# A minibinder for a Thalassococcus Hpt domain

Our target was an Hpt domain-containing protein from Thalassococcus, of which the sequence used may be a single domain.

Target sequence: MMSGQSTLEEGLSRIRQSFVTRLSGYSVDLLAFLAAPSSIETVDSALFALHKISGSAATLGFSELGMQSKQAEEILREDLTKYAYPSDISVDAVRVVYLTSQEILDASA

Starting minibinder, 79 residues: MKKYKLTKKERKILRQYKRDVRILAKSPGALAKRLGKYTAEELADYLLEVLAIGEIFKTPEGRRFFEFMAAFINRKAKA

Predicted starting complex, target first:
């Protein structure tokens, strides 16, 4: 039991490290969107990244990031449905995710 | 601009996940044998893909799978 729990915690730490590596790639996609929010390519990449982050981050202990990513994805999808264009609110929501991601990446460096 | 739809790769991952959960329910040793040919990195990538789909913590079986995989990946990484 104690040995099995120690292995689980070490395994969880390894999974978090793997997630942080993926987060670096997602962060590049978010930055590209922030630099060019009118591009269909950057919008699609950002939506994909936000969805992936929102699906996994909270489970791995990054609850704030997970919540922010879910909110940003929802806002951006609503804007695209309603206006076919990201609003300033969507851009701001994605920027929050990017900044939180950068904090995590910096802390893990 | 549609609701998120699973990609072909994600549907394959989900099918693999459902199979592995059933195997684990019958025999953890059988799952370990089935997964033994993969590296710790490959298994971590698989687990992260399952997490990202959002299915793993909807059931107690998914939670057991996550715990098994985390421990198994750690043992693989140390071997």
């Amino acid at each position: 039991m104690m040995s099995g729990q120690s292995t689980l915690e070490e395994g969880l730490s390894r999974i978090r490290q793997s997630f942080v590596t993926r987060l670096s790639g997602y962060s590049v996609d978010l930055l590209a969107f922030l630099a060019a929010p009118s591009s269909i390519e950057t919008v699609d990449s950002a939506l994909f990244a936000l969805h992936k982050i929102s699906g996994s981050a909270a489970t791995l202990g990054f609850s704030e990031l997970g919540m922010q990513s879910k909110q940003a994805e929802e806002i951006l999808r609503e804007d695209l449905t309603k206006y076919a264009y990201p609003s300033d609110i969507s851009v701001d929501a994605v920027r929050v995710v990017y900044l939180t991601s950068q904090e995590i990446l910096d802390a893990s460096a | 601009m549609k609701k998120y739809k699973l990609t072909k790769k994600e549907r394959k991952i989900l099918r693999q996940y459902k199979r592995d959960v059933r195997i684990l329910a019958k025999s953890p040793g059988a799952l370990a044998k089935r997964l033994g040919k993969y590296t710790a990195e490959e298994l971590a990538d698989y687990l992260l893909e399952v997490l990202a789909i959002g299915e793993i913590f909807k059931t107690p079986e998914g939670r057991r799978f996550f715990e098994f995989m985390a421990a198994f990946i750690n043992r693989k990484a140390k071997a």

The site was mostly helical. The target offered a nonpolar stretch of Leu8, Leu12, Ile15, Phe19 and Leu60, along with charged residues including Glu10, Arg14, Arg22 and Lys52. The binder met it mainly with helices 3 and 4. Every structure and binding outcome here came from a computer model's assessment of the interface, and none was measured. Each design was made from, and compared with, the best one so far, which I'll call the parent sequence.

## Binder helices 3 and 4 and the loop between them

We began with p.Ala44Gln and p.Phe66Leu, and predicted affinity rose. Binder position 44, in helix 3, only grazed the target with either side chain. In helix 4, Phe66 had rested on target Leu12 and Thr59; the smaller leucine kept only Leu12, which binder Ala70 now reached too. Perhaps losing the ring let the helix settle closer. This became the parent sequence.

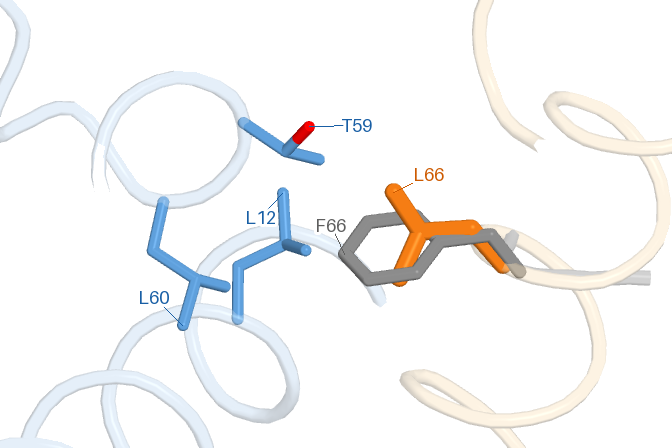
Here is p.Phe66Leu beside target Leu12, Thr59 and Leu60, with the old side chain gray, the new one orange and target residues blue. In every panel, a dashed line is a polar contact in that particular model; the text follows the consensus of the predictions, so the two can differ.

The reversal p.Gln44Ala left computed binding about level. Glutamine had brushed target Arg14 and Ser18, and alanine brushed Ile15 and Ser18. That pointed to Leu66 as the likely source of the earlier gain. The parent sequence retained Gln44.

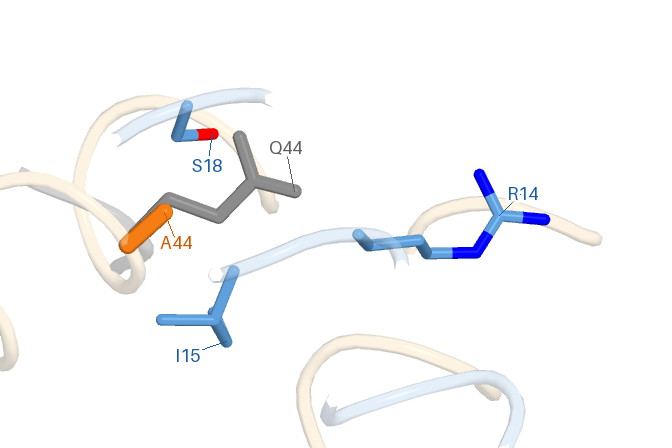
The p.Gln44Ala replacement is shown with target Arg14, Ile15 and Ser18.

With p.Glu10Lys, p.Leu48Asp and p.Asn74Asp, predicted binding was far weaker. The model could not place this binder reliably, so only the old contacts were informative. Binder Glu10, in helix 1, had paired with target Lys52; Leu48 had nestled against target Ser18, Phe19 and Arg22; and Asn74 had hydrogen-bonded to target Glu10 and Arg14. Reversing a paired charge or charging a packed leucine could each have been costly.

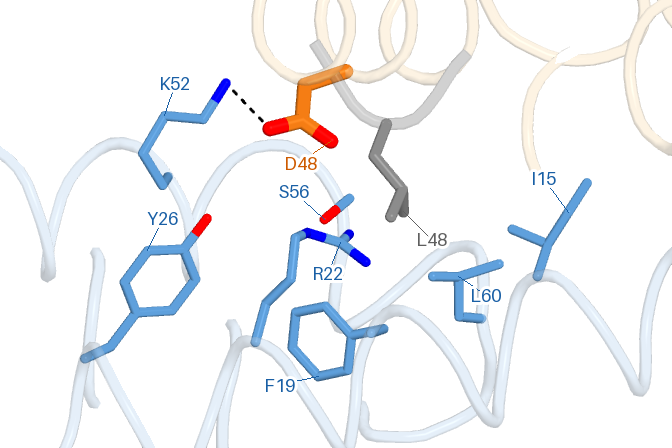
This view shows p.Leu48Asp among target Ile15, Phe19, Arg22, Lys52 and their neighbors.

Next came p.Glu55Arg, which made little difference to predicted affinity. This binder loop residue gave up a salt bridge to target Lys70, and the arginine found no lasting partner. Apparently that bridge contributed little. We stayed with the parent sequence.

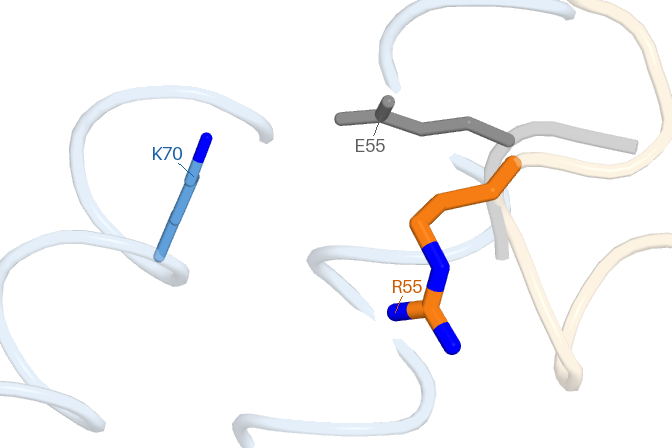
Target Lys70 appears alongside p.Glu55Arg.

## Around target His51 and Lys52

Computed binding went down sharply with p.Tyr4Phe and p.Ala52Thr. In the binder's N-terminal loop, the ring at position 4 moved from target His51 to Arg77. Binder Thr52 lay against target Lys52, as alanine had, but binder Glu10 traded its salt bridge with that lysine for a hydrogen bond to target His51. The branched threonine may have crowded this region, though the two replacements could not be separated.

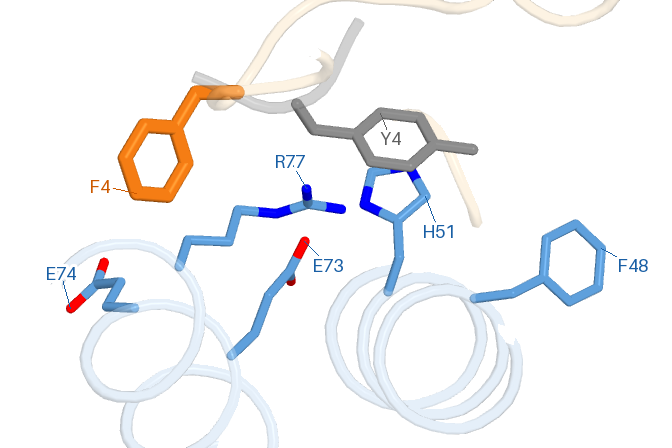
Here p.Tyr4Phe is drawn with target Phe48, His51, Glu73, Glu74 and Arg77.

The combination of p.Tyr4Phe, p.Glu49Lys and p.Ala77Tyr was expected to reduce affinity. Binder Phe4 touched target His51 and Arg77, and binder Tyr77 lay on target Arg14 as alanine had. The clearest change was in helix 3, where Glu49 had formed salt bridges with target Arg22 and Lys52. Lysine held neither, as one might expect of a positive charge facing its own kind.

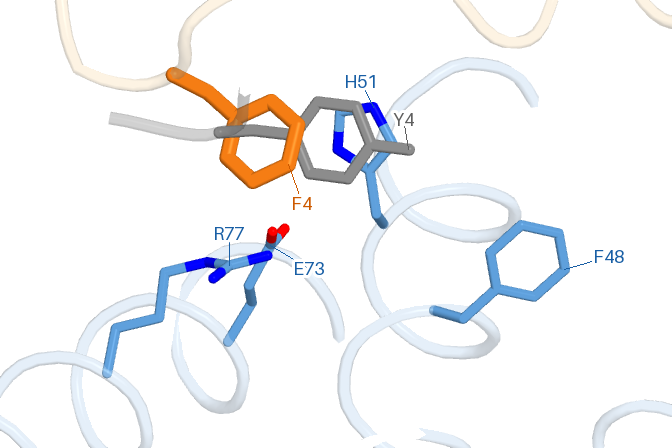
This design's p.Tyr4Phe is seen with target Phe48, His51, Glu73 and Arg77.

Pairing p.Ala52Asp with p.Leu66Lys was computed to be strongly unfavorable. Yet binder Asp52 gained a salt bridge to target Arg22 and hydrogen bonds to Tyr26 and Ser56, while binder Lys66 hydrogen-bonded to target Thr59. In exchange, position 66 left target Leu12, and binder Leu51 left target Ser56. Charged groups must shed water to enter an interface, and the new bonds probably did not repay that cost and the lost packing.

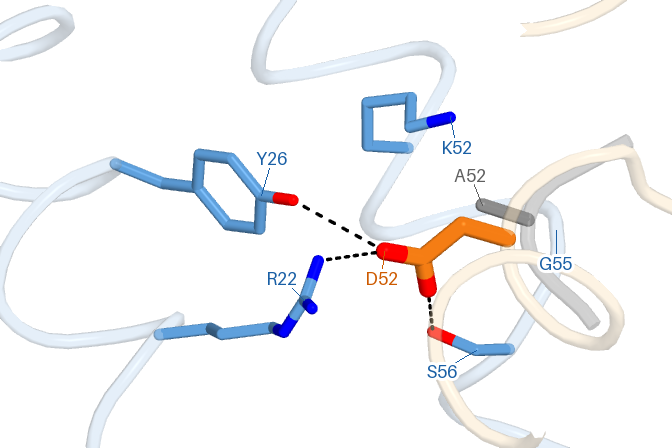
Target Arg22, Tyr26, Lys52, Gly55 and Ser56 surround p.Ala52Asp.

## Helix 4 and the target's N-terminal helix

For p.Glu49Asp, p.Ala71Ile and p.Asn74Asp, predicted binding was stronger. The shorter binder Asp49 kept the salt bridge to target Arg22 but not to Lys52. Binder Ile71 packed against target Thr7 and Leu8, where alanine had scarcely reached Thr7. Binder Asp74 exchanged its hydrogen bonds for a salt bridge to target Arg14, despite sitting near the negative target Glu10. Either the added nonpolar surface or the new charge pair might have helped. All three replacements entered the parent sequence.

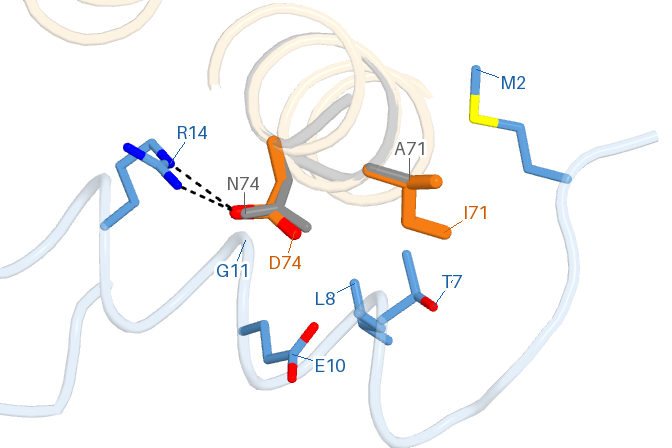
The p.Asn74Asp and p.Ala71Ile replacements are shown with target Thr7, Leu8, Glu10, Gly11 and Arg14.

Predicted affinity fell steeply with p.Ile53Leu and p.Ala70Trp. Binder Ile53 had only skimmed target His51, and leucine made no persistent contact. Binder Trp70 faced target Gly11 and Leu12, as alanine had, but binder Leu66 lost target Leu12, Tyr4 lost target Phe48, and Gln44 lost a hydrogen bond to target Ser18. Helices can approach closely at a glycine, so the bulky tryptophan may have wedged them apart.

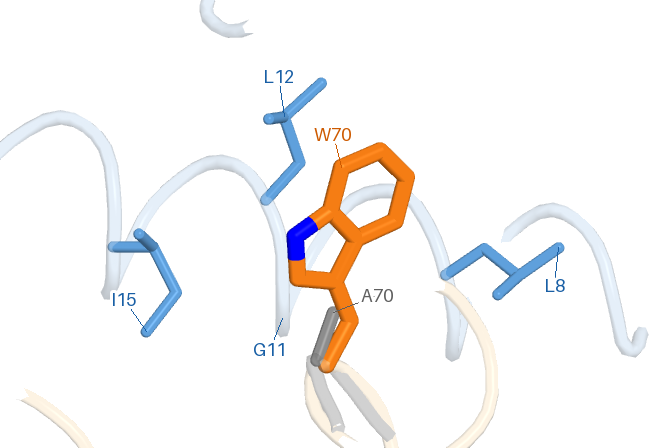
Here is p.Ala70Trp opposite target Leu8, Gly11, Leu12 and Ile15.

A design carrying p.Asp49Thr, p.Asp74Gln and p.Lys78His had weaker predicted binding. Binder Thr49 and Gln74 made hydrogen bonds where the aspartates had made salt bridges, to target Arg22 and Arg14 respectively. Binder His78 gave up the lysine's bridge to target Glu10, and binder Ala77 came away from target Arg14. Together, these changes suggested that neutral partners served this charged surface less well.

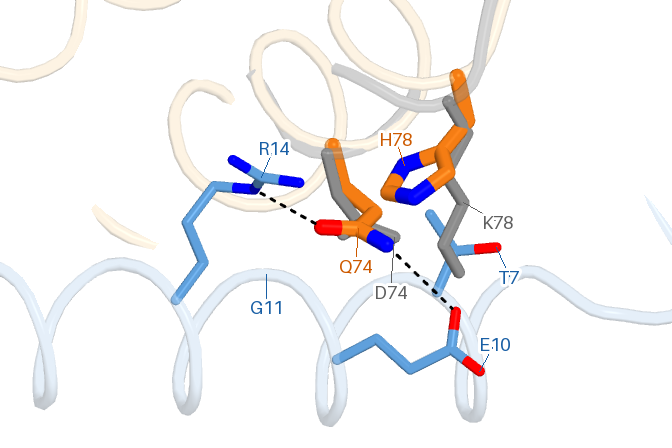
Target Thr7, Glu10, Gly11 and Arg14 are drawn with p.Asp74Gln and p.Lys78His.

With p.Ala77Met and p.Lys78Arg, computed binding hardly moved. Binder Met77 rested on target Arg14 just as alanine had. Binder Arg78 preserved the salt bridge to target Glu10, though it came near the positive Arg14. Farther off, binder Tyr4 slipped from target Phe48. The end of helix 4 seemed tolerant of these larger side chains, and the parent sequence stood.

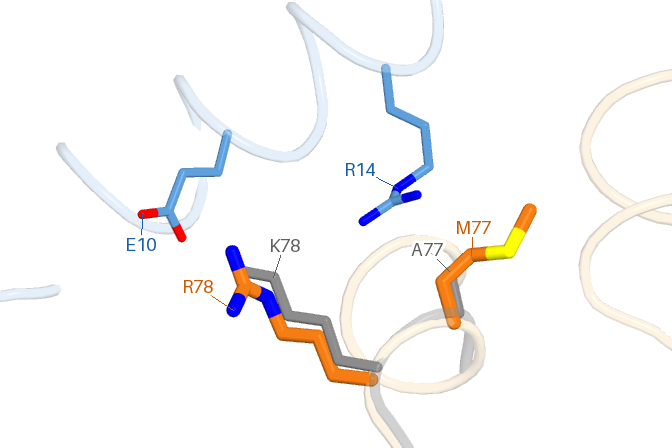
This close-up shows p.Lys78Arg and p.Ala77Met with target Glu10 and Arg14.

## The binder's loops and the face opposite target Arg22

The replacement p.Lys2Ser was computed to be roughly neutral. Near the binder's N-terminus, the lysine had made only glancing contact with target Arg77 and Thr81, and serine made none that persisted. There was presumably little to lose, and Lys2 stayed.

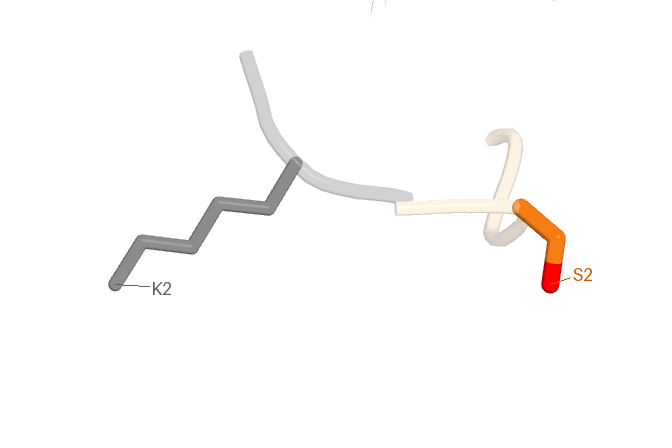
For p.Lys2Ser, the old binder is laid onto the new pose, with no target residue close enough to draw.

Together, p.Glu10Lys and p.Leu48Glu were expected to reduce affinity greatly. Binder Lys10 lost the salt bridge to target Lys52. Binder Glu48 paired with target Arg22 and hydrogen-bonded to Tyr26, but abandoned the leucine's packing on Ser18 and Phe19. The whole binder shifted, and its Tyr4 left target Phe48 and His51. Again, new polar bonds seemed a poor trade for nonpolar packing, although the charge reversal might have shared the blame.

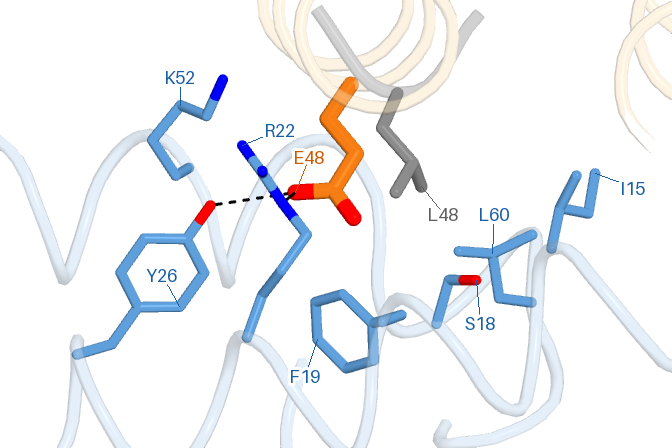
Here p.Leu48Glu sits among target Ile15, Ser18, Phe19, Arg22, Tyr26, Lys52 and Leu60.

With p.Phe57Lys alone, computed binding went up. In the loop after binder helix 3, phenylalanine had leaned on target Thr59. Lysine instead hydrogen-bonded to the backbone of target Ser54, and binder Ala52 gained a backbone hydrogen bond with target Ser56. A flexible polar side chain may have suited this spot better than a ring, letting helix 3 seat more snugly. Lys57 joined the parent sequence.

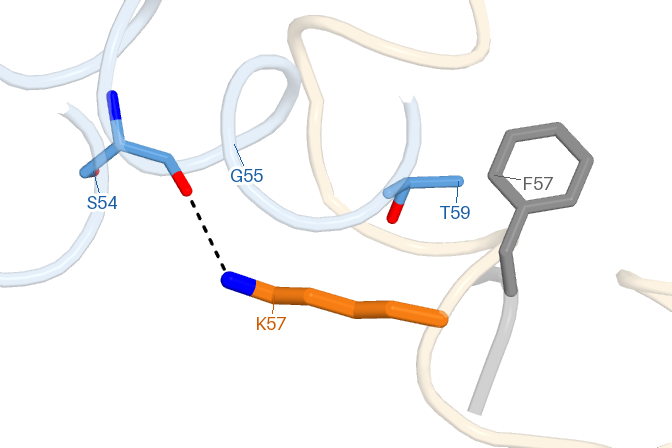
The p.Phe57Lys replacement is drawn with target Ser54, Gly55 and Thr59.

On its own, p.Tyr4Phe was computed to be unfavorable. Binder Tyr4 had lain against target Phe48, His51 and Arg77; without the hydroxyl, the ring no longer reached Phe48. Binder Gln44 also lost its packing on target Ser18, and binder Ala52 its bond to target Ser56. The hydroxyl may have helped position the ring, which would suggest that its removal contributed to the earlier losses with Phe4.

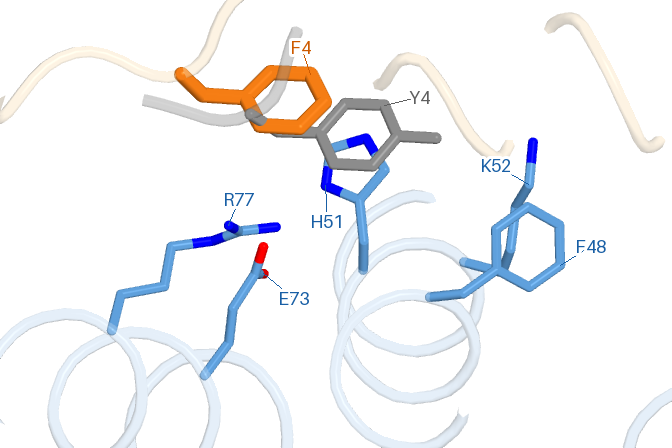
Target Phe48, His51, Lys52, Glu73 and Arg77 frame p.Tyr4Phe.

Predicted affinity fell with p.Asp49Ala. Alanine could not replace the salt bridge to target Arg22, and binder Asp45 lost its backbone hydrogen bond with the same arginine. This single replacement supported what the lysine and threonine designs had suggested: an acid at binder position 49 seemed to help hold Arg22.

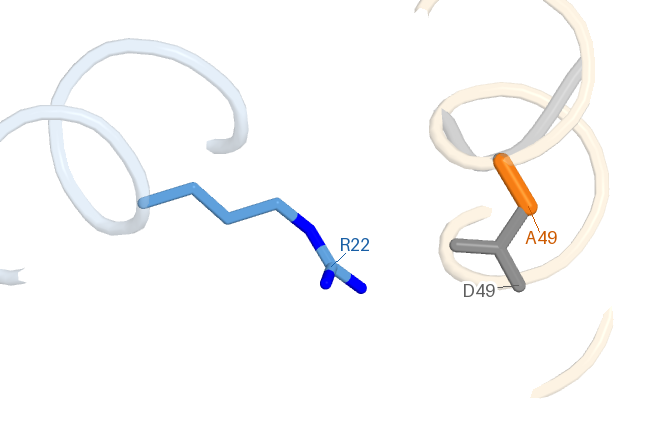
Here is p.Asp49Ala with target Arg22.

For p.Lys2Arg, p.Leu48Glu and p.Asp74Glu, predicted binding was much weaker. Binder position 2 still only grazed target Arg77. Binder Glu74 kept the salt bridge to target Arg14 but lost the aspartate's hydrogen bond to Ser6. Binder Glu48 bonded to target Ser18 and Arg22 while losing Phe19. Binder Glu10 was intact this time, which strengthened the suspicion that an acid at position 48 was costly, though it was never tested alone.

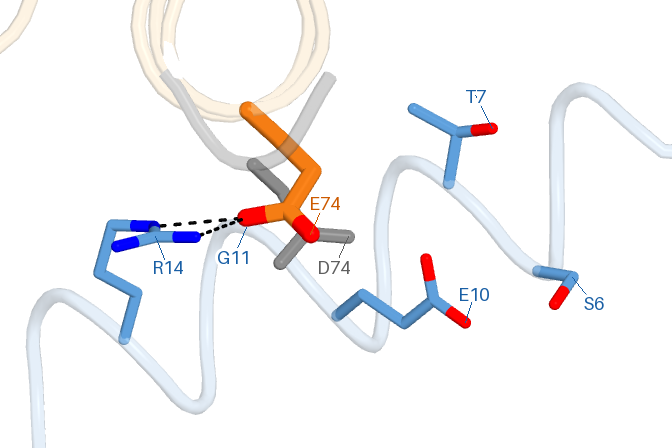
This view shows p.Asp74Glu with target Ser6, Thr7, Glu10, Gly11 and Arg14.

## The whole interface

The best design overall carried p.Ala44Gln, p.Glu49Asp, p.Phe57Lys, p.Phe66Leu, p.Ala71Ile and p.Asn74Asp. Its predicted binding was far stronger than that of the starting minibinder, and the model was confident of its interface.

Final sequence: MKKYKLTKKERKILRQYKRDVRILAKSPGALAKRLGKYTAEELQDYLLDVLAIGEIKKTPEGRRFLEFMAIFIDRKAKA

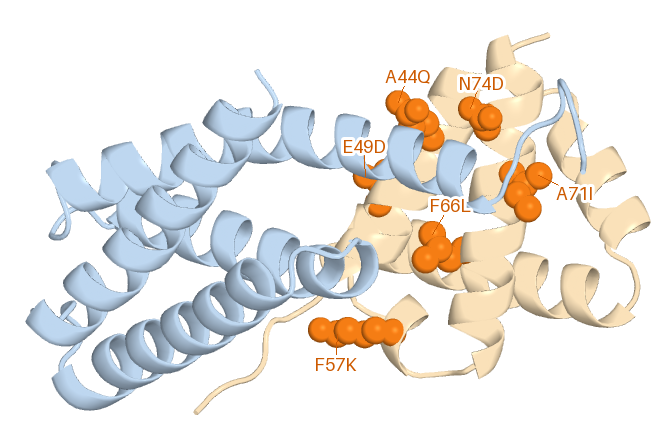
The final complex has the target in pale blue, the binder in pale orange and the side chains that differ from the start as orange spheres.

So what did this target want? The predictions favored a nonpolar center, with binder Leu47, Leu48, Leu51, Leu66 and Ile71 covering target Ile15, Phe19, Leu60, Leu12 and Leu8, respectively. They favored keeping alanine at binder positions 52 and 70, where space appeared tight.

Around that center, they favored complementary charges: binder Asp45 and Asp49 for target Arg22, binder Asp74 for target Arg14, binder Glu10 for target Lys52, and a positive side chain at binder position 78 for target Glu10. The clearest single-replacement evidence supported the acid at 49, tyrosine at 4 and lysine at 57. Binder positions 2, 44, 55 and 77 appeared tolerant of the changes tried.

The predictions argued against charges at binder positions 48, 52 and 66, bulk at 52 and 70, and lysine at 10 or 49, although these lessons came from combined replacements. Above all, they favored keeping the nonpolar packing intact over trading it for extra polar bonds.